The target is a CBS domain-containing protein from Halobacteria: MMDIFVARLMSSDVRTVSPDTLVENAAQIMLEHDIGSVVVVDEENQLVGILTTTDFVKIVAEQKPKDQTPVSKYMSTNCITASAQDSIEDVAHSMIEHGFHHMPVVNDEEGVIGMITTTDLTAYLSDSSSVSISN

The starting nanobody, numbered sequentially along its chain: QVQLQESGGGLVQAGGSLRLSCAASGYTGTFHEMGWYRQAPGKEREFVAAITSSRVPVYADSVKGRFTISRDNAKNTVYLQMNSLKPEDTAVYYCAAYRDKRLTPDYWGQGTQVTVSS

Co-folded model of the target and the binder:
């Protein structure tokens, strides 16, 4: 009951970009897929950073040329990550403790394999409440 | 209609190995998750292992390092390689499948008996 794994709730269709990707292209990916973040990876799919819609507030405020500015300039490099084997309870605690809403899911061999978000956890809680009520 | 069919169960001596298979029929998509549960006599059904459509596995603590789960998405088939078997692994093993991110499996197999003798 208490041990729902990150693997079940995570999005495995995570959108990744390289550090050299322009912020204009990252924004297009976010709009096309209706997502709030992209994960920045190296050539070996290892996590380098994360870029979120909030970062674009700073990009716009600093008036940088969006067609010449790489994501590496604005991405967050202080990322807290999760494992597919982690419980969602521990992930939720970590998100609250650190104030993050997006956690990349990683493993040593493959690098970035997914993303888990507060939206994913909210969907789970809604489903759990429904099951509890009906029983 | 969706059917899950287990195979590969049987009797084996402690320290031995078995490989379970479960093939799904009547489903045209890819299951979000397929896995294995087990139930010993007089006990509740318990989780063993599962694997997502992206081939990300998870295991119960009691089987980590001994069991390996894998899947073939093209065949809608999940496998459980069980090594270093112990008498406490004796149970009926059930295949389970999830269509999406659900709390409980959408489909169950009929089960296959695994018996580990000392």
């Amino acid at each position: 009951m208490m041990d729902i794994f990150v693997a079940r709730l995570m999005s495995s269709d995570v959108r990744t970009v390289s550090p050299d990707t322009l912020v204009e292209n990252a924004a297009q990916i976010m709009l096309e897929h209706d997502i709030g973040s992209v994960v920045v990876v190296d050539e070996e799919n290892q996590l380098v950073g994360i870029l979120t819609t909030t970062d674009f507030v700073k990009i716009v405020a600093e008036q940088k040329p969006k067609d010449q500015t790489p994501v590496s300039k604005y991405m967050s490099t202080n990322c807290i990550t999760a494992s597919a084997q982690d419980s969602i309870e521990d992930v939720a605690h970590s998100m609250i403790e650190h104030g993050f809403h997006h956690m990349p899911v990683v493993n040593d061999e493959e690098g970035v394999i997914g993303m888990i978000t507060t939206t994913d956890l909210t969907a789970y809680l809604s489903d759990s409440s429904s099951v509890s009520i009906s029983n | 209609q969706v059917q899950l069919q287990e195979s590969g169960g049987g009797l084996v001596q402690a320290g031995g190995s078995l490989r379970l298979s479960c093939a799904a029929s009547g489903y045209t998509g890819t299951f979000h998750e397929m896995g294995w549960y087990r139930q010993a006599p007089g006990k509740e059904r318990e989780f063993v292992a599962a694997i997502t459509s992206s081939r990300v596995p998870v295991y119960a603590d009691s089987v980590k390092g001994r069991f390996t789960i894998s899947r073939d998405n093209a065949k809608n088939t999940v496998y459980l390689q069980m090594n270093s078997l112990k008498p406490e692994d004796t149970a009926v093993y059930y295949c389970a499948a999830y269509r999406d991110k659900r709390l409980t499996p959408d489909y169950w197999g009929q089960g296959t008996q695994v018996t580990v003798s000392s």

Nothing here was measured: both the structures and the effects on binding are computed predictions.

For the first mutant, E33D/T52I/R102W, the predicted change in binding is a large decrease. In the starting design, our baseline, Glu33 forms a salt bridge with target Arg8, Thr52 rests against target Ala7, and the backbone of Arg102 hydrogen bonds to target Arg8. The mutant has no reliable bound structure. A shorter aspartate may struggle to reach Arg8, but any of the three substitutions could be responsible, and none is kept.

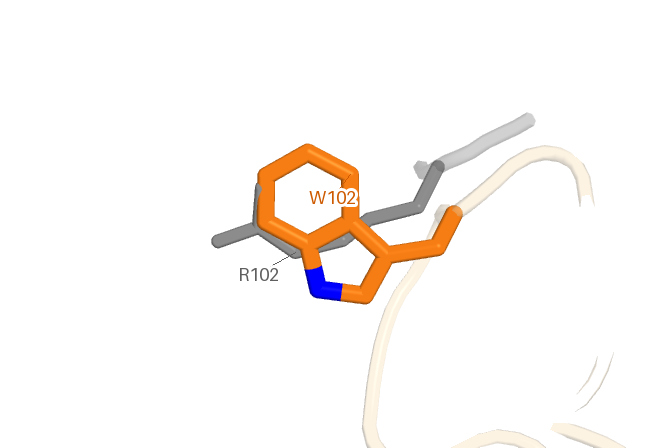
R102W is shown with the old side chain gray and the new one orange; target residues, blue in close-ups, are too distant to appear here. These views use one predicted model apiece and draw its polar contacts as dashes; some don't hold up in repeat predictions, and the text doesn't count them.

It seems from the prediction that V58S/Y59H/K101L binds far less strongly than the baseline. Binder Val58 normally lies against target Phe5 and Gln85, the backbone of Tyr59 bonds to that same glutamine, and Lys101 bonds to the target backbone at Leu9 and Met10. Leucine's side chain cannot donate hydrogen bonds, which may be one reason the mutant cannot be placed with confidence.

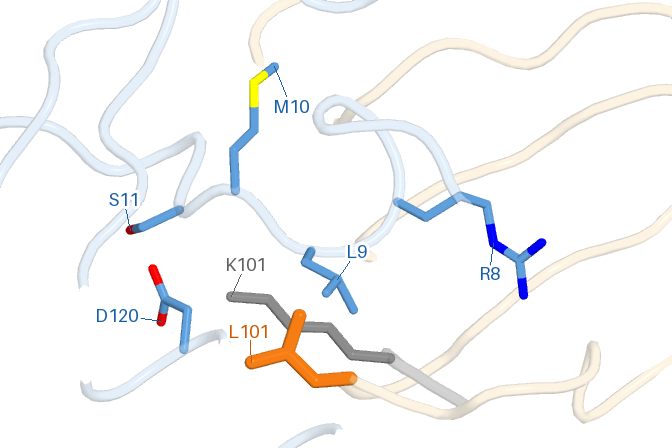
K101L is shown beside target Arg8, Leu9, Met10, Ser11 and Asp120.

The call for Y59R/Y98D/L103I is that predicted binding is sharply down. Baseline Tyr98 both touches and hydrogen bonds to target Arg8, while Leu103 sits against target Tyr124 and Asp127. Aspartate at 98 offers the arginine an opposite charge but gives up a broad aromatic surface. Without a trustworthy pose, that remains only a possible explanation.

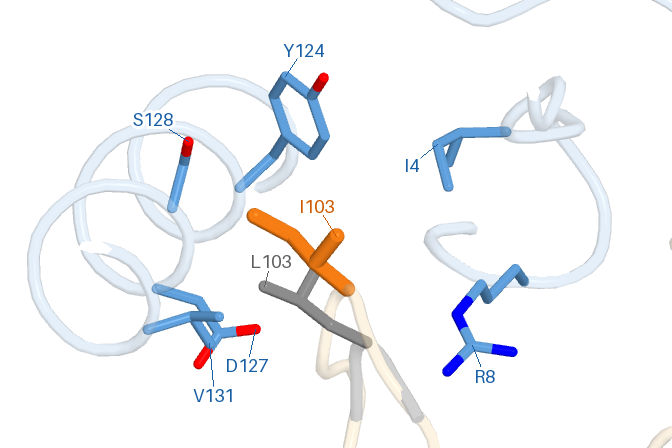
L103I appears among target residues including Ile4, Arg8, Tyr124 and Asp127.

The modelled interaction between the target and K101E/R102E suffers badly. Two positive side chains in the binder's CDR3 loop turn negative, and no convincing complex emerges. Glutamate cannot replace the hydrogen bonds that Lys101 donates to the target backbone, and this acidic target may also repel the added negative charge.

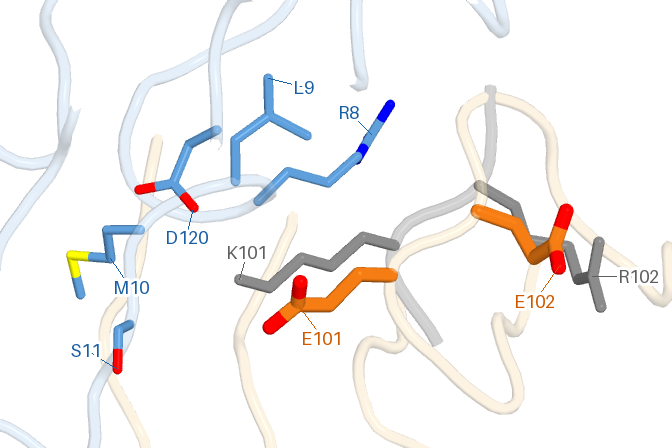
K101E/R102E is shown with target Arg8 through Ser11 and Asp120.

With Y98F/L103I applied, binding is predicted to be enhanced. Binder Phe98 loses the hydrogen bond to target Arg8 but still lies against it, suggesting that the ring matters more than the hydroxyl. Ile103 keeps its backbone bond to Arg8 and its contact with target Tyr124, while letting go of Asp127. The pair becomes the new baseline, and it makes L103I an unlikely sole cause of the earlier loss.

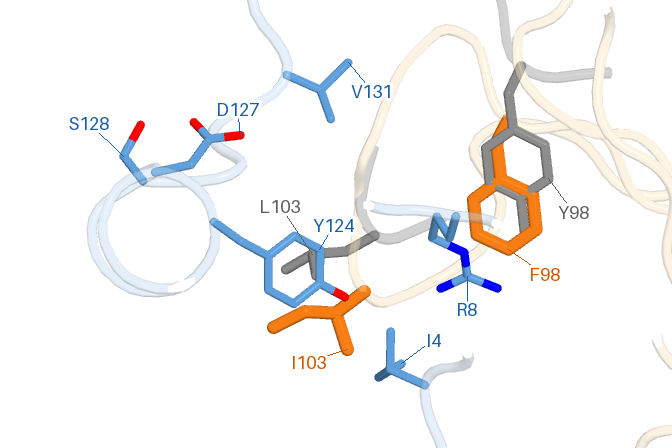
Y98F/L103I is shown near target Ile4, Arg8, Tyr124 and Asp127.

For V58N/K101H/Y107I, the computed change in binding is a steep decrease, so the baseline stands. No dependable pose is available. Asparagine puts a polar amide where binder Val58 meets target Phe5, and histidine is shorter than Lys101 and mostly neutral, so it may fail to hold the backbone of target Leu9. Binder Tyr107 has no stable contact to lose.

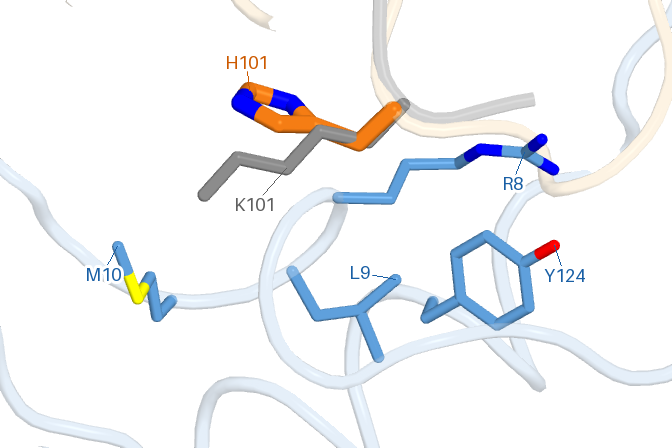
K101H is overlaid on the baseline pose, beside target Arg8, Leu9, Met10 and Tyr124.

The H32R/K101R/T104Y mutant seems, in the prediction, to bind more strongly than the baseline. Binder Arg32 bonds to the target backbone at Ala7 and Met10, where histidine reached Arg8. Arg101 keeps the bond to target Leu9, lies along Leu9, Met10 and Ser11, and adds a salt bridge with Asp120. Arginine's length and multiple donors plausibly suit this run of accessible backbone oxygens.

Binder Tyr104 also meets target Ser132, whereas threonine only grazed Met2. Target Arg8 gains a hydrogen bond from binder Tyr37 and loses the one to the backbone of binder Arg102. All three substitutions carry forward and share the credit.

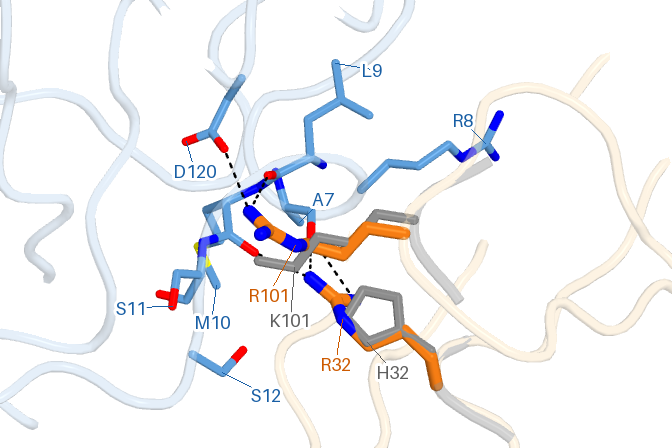
H32R/K101R is shown with the old binder overlaid on the new pose, alongside target Ala7 through Ser12 and Asp120.

The verdict on V58I/R101D/Y104F is that predicted binding is far down. The changes at binder positions 58 and 104 are chemically modest, but R101D puts a short acid where arginine paired with target Asp120. Charge repulsion is a natural suspect, although the mutant yields no credible complex in which to check it.

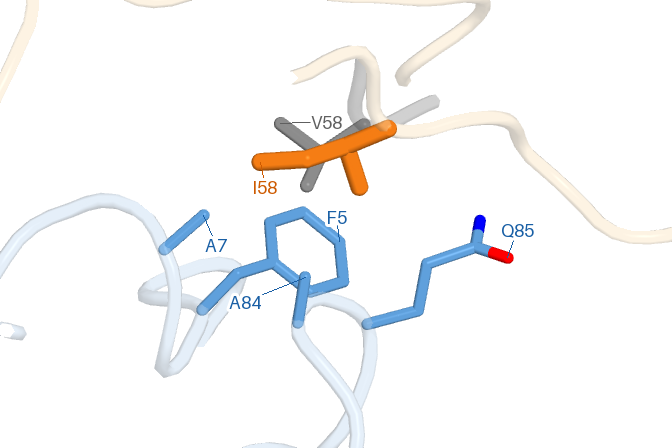
V58I is shown beside target Phe5, Ala7, Ala84 and Gln85.

The predicted interaction between the target and F98R/R101K/Y104T is about as strong as before, so the baseline stays. Binder Lys101 keeps the salt bridge with target Asp120 and bonds to Ser11, suggesting that either positive residue can serve. Arg98 bonds to the backbone of target Arg8 but brings like charges together, and Thr104 makes no lasting contact.

Elsewhere, binder Phe47 and Val58 gain contact with target Arg8, as does binder Arg102 with target Asp127. These gains may offset the loss of hydrogen bonds from Arg32 to target Ala7 and from Ile103 to target Arg8.

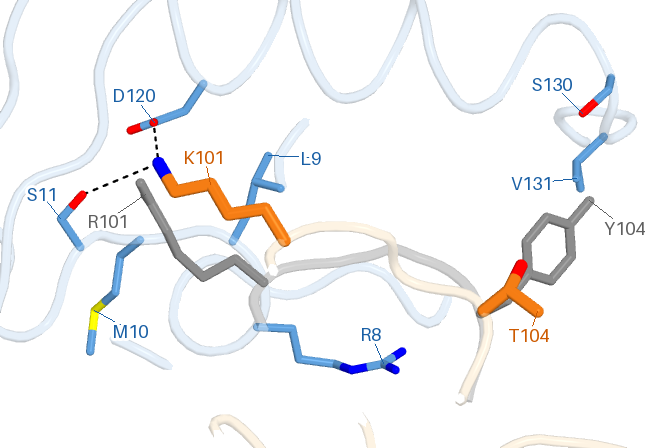
R101K/Y104T appears with target residues including Ser11, Asp120, Ser130 and Val131.

With T30I/V58T/Y104H in place, binding is expected to improve. Binder Thr58, similar in shape to valine, preserves the contacts with target Phe5 and Gln85. His104 trades contact with target Ser132 for a hydrogen bond to the backbone of Val131, while binder position 30 has no steady partner before or after. The new bond may help, though its effect is not isolated. All three substitutions join the baseline.

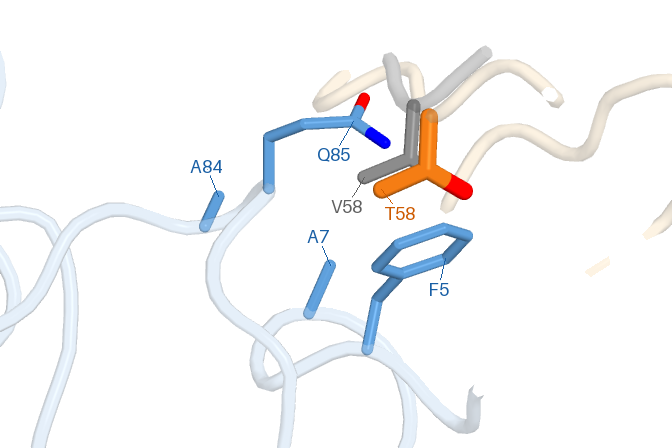
V58T is shown with target Phe5, Ala7, Ala84 and Gln85.

For R101L/R102K/P105T, the predicted change in binding is a large drop. Binder Leu101 only brushes the target, losing the bond to Leu9 and the salt bridge with Asp120, and neither Lys102 nor Thr105 holds a contact. The nanobody shifts: its Asp106 gains a salt bridge with target Arg8, but Arg32 loses its bond to target Ala7, Tyr37 its bond to Arg8, and Val56 its contact with target Ile113. Arg101 may therefore help anchor the whole pose.

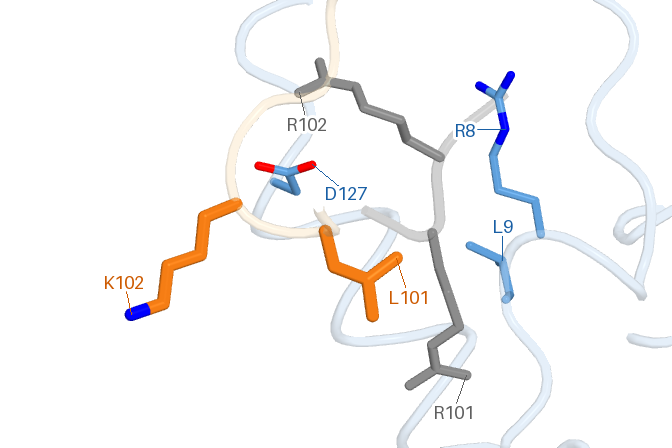
R101L/R102K is shown with the old binder overlaid on the new pose, near target Arg8, Leu9 and Asp127.

It appears that R102S/H104T binds less strongly than the baseline in the prediction. Binder position 102 only skims the target with either residue, but Thr104 loses histidine's bond to target Val131. Binder Arg101 also slips off target Met10. A new bond from Arg32 to the backbone of target Arg8 apparently does not make up the difference.

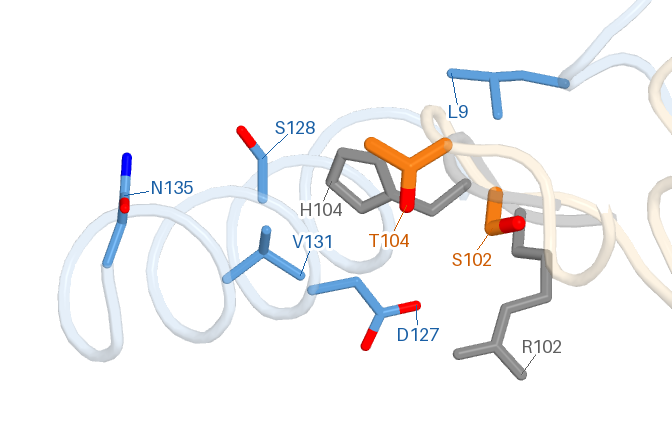
R102S/H104T is shown with target Leu9, Asp127, Ser128, Val131 and Asn135.

The call for R32H/T58S/F98Y is that computed binding is sharply down. The mutant has no reliable pose, even though His32 and Tyr98 both belonged to the starting nanobody. Giving up Arg32's bonds to target Ala7 and Met10 may be costly, and serine lacks a methyl group that Thr58 can offer target Phe5 and Gln85. These effects cannot be separated here.

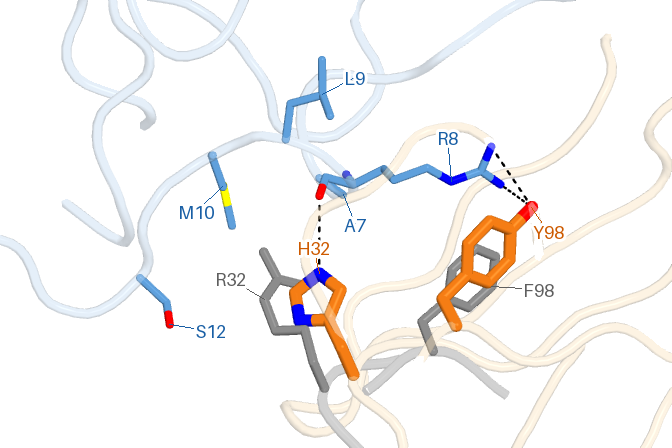
R32H/F98Y appears beside target Ala7 through Met10 and Ser12.

The modelled interaction between the target and T52I/R55G/V56H benefits. Binder Val56 touched target Met10 and Ile113; histidine keeps Ile113 and both contacts and hydrogen bonds to Glu110. A polar ring plausibly suits a spot where an acid neighbours a hydrophobic side chain. Binder Ile52 stays against target Ala7, and position 55 remains without a stable contact. All three are kept, including T52I, which fared poorly in different company in the first mutant.

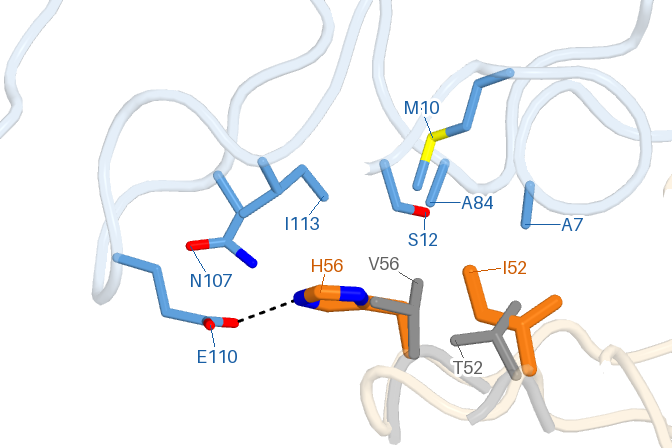
T52I/V56H is shown among target residues including Ala7, Met10, Glu110 and Ile113.

With I52Y/F98H/R101L applied, binding is predicted to be greatly reduced. No well-defined complex results. Leucine again removes the charge that binder Arg101 presents to target Asp120. Tyrosine may also be too bulky where Ile52 meets target Ala7, and histidine offers target Arg8 a smaller ring than Phe98 does.

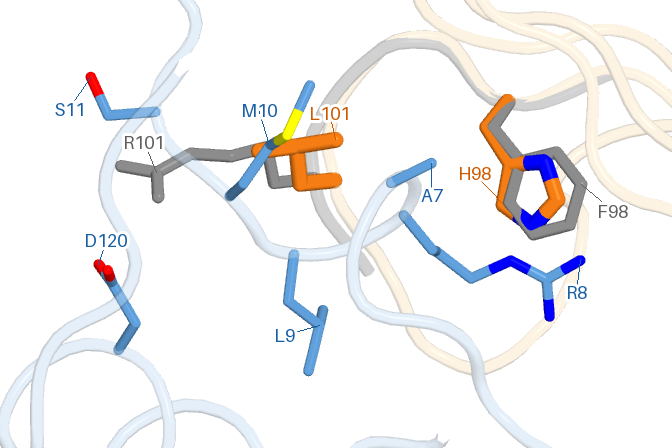
F98H/R101L is overlaid on the baseline pose, with target Ala7 through Ser11 and Asp120.

For R32S/I52L/I103F, the expected change in binding is a large decrease. Baseline Ile103 nestles against target Ile4, Tyr124 and Ser128 while its backbone bonds to Arg8, and phenylalanine might crowd that space. Serine is probably too short to reproduce binder Arg32's bonds, and Leu52 changes the shape facing target Ala7. The pose is too uncertain to tell which matters most.

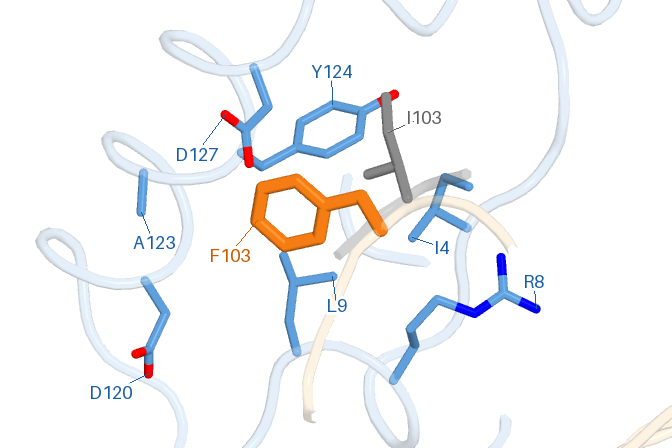
I103F is shown among target residues including Ile4, Arg8, Ala123 and Tyr124.

It seems that E33D/I52Y, as modelled, binds far less strongly than the baseline. Binder Glu33 lies against target Arg8 and forms a salt bridge with it, next to Ile52's contact with target Ala7. Shortening one side chain and enlarging the other may spoil this fit. As with the earlier mutants carrying either substitution, no convincing pose appears, but neither has been tested alone.

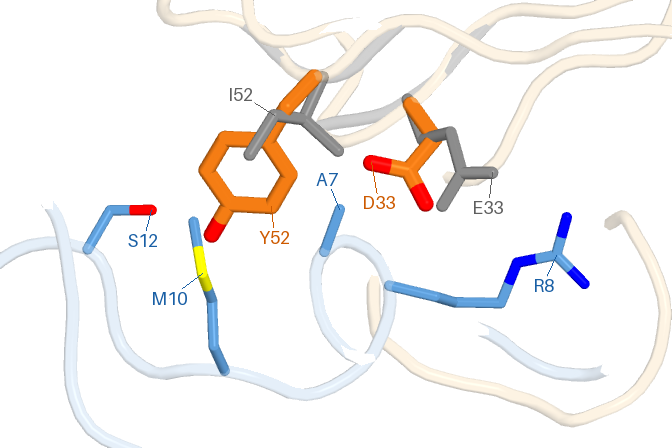
E33D/I52Y is overlaid on the baseline pose, beside target Ala7, Arg8, Met10 and Ser12.

The verdict on R32Y/H56V/T58V is that predicted binding is far down. Binder Tyr32 still bonds to the target backbone at Ala7 and Met10 and also touches Arg8, while Val58 contacts target Phe5, Ala84 and Gln85. Val56 loses target Glu110, and binder Lys64 leaves Gln85. Those losses and the missing charge at 32 may contribute, but the contacts do not fully explain so large a drop.

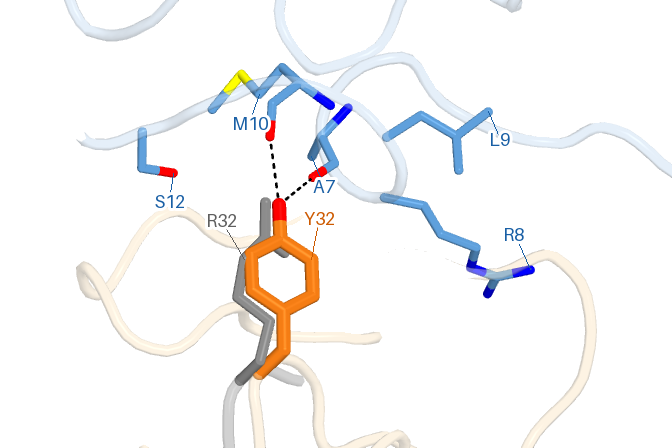
R32Y is shown with target Ala7 through Met10 and Ser12.

The best design carries T30I/H32R/T52I/R55G/V56H/V58T/Y98F/K101R/L103I/T104H. Its interface is confidently modelled, and it is predicted to bind far better than the starting nanobody.

Its sequence is: QVQLQESGGGLVQAGGSLRLSCAASGYTGIFREMGWYRQAPGKEREFVAAIISSGHPTYADSVKGRFTISRDNAKNTVYLQMNSLKPEDTAVYYCAAFRDRRIHPDYWGQGTQVTVSS

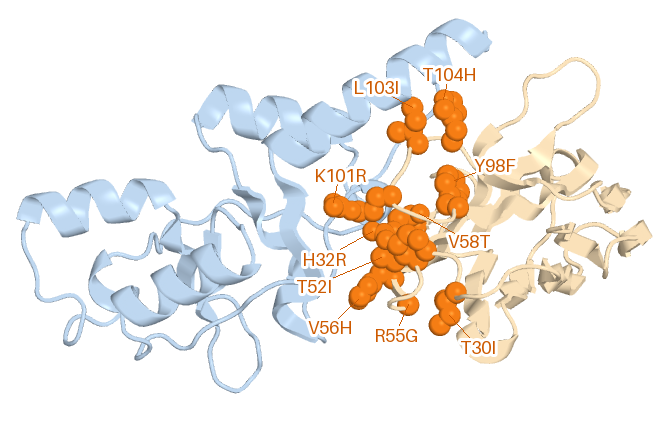
The whole final complex shows the target in pale blue and the binder in pale orange, with side chains that differ from the start as orange spheres.

The predictions favor a binder that surrounds target Arg8 and hydrogen bonds to the backbone on either side of it. Binder Glu33 supplies the opposite charge, Tyr37 and the backbone of Ile103 supply hydrogen bonds, and Phe98 adds a flat surface. Long, positive donors suit the neighbouring sites: arginine at 32 for target Ala7 and Met10, and arginine or perhaps lysine at 101 for the stretch from target Leu9 to Ser11 and for Asp120.

Around that centre, they favor compact branched side chains, with Ile52 on target Ala7, Thr58 on target Phe5 and Gln85, and Ile103 on target Ile4, Tyr124 and Ser128. Binder Phe47, Tyr59 and Lys64 support the patch at Phe5 and Gln85, while His56 gives target Glu110 a polar partner. The clearest thing to avoid is losing the positive charge at 101, since every such mutant is predicted to bind far worse. A shorter acid at 33, serine at 58, and aromatic bulk at 52 or 103 also look unfavorable, though each was tried only alongside other substitutions.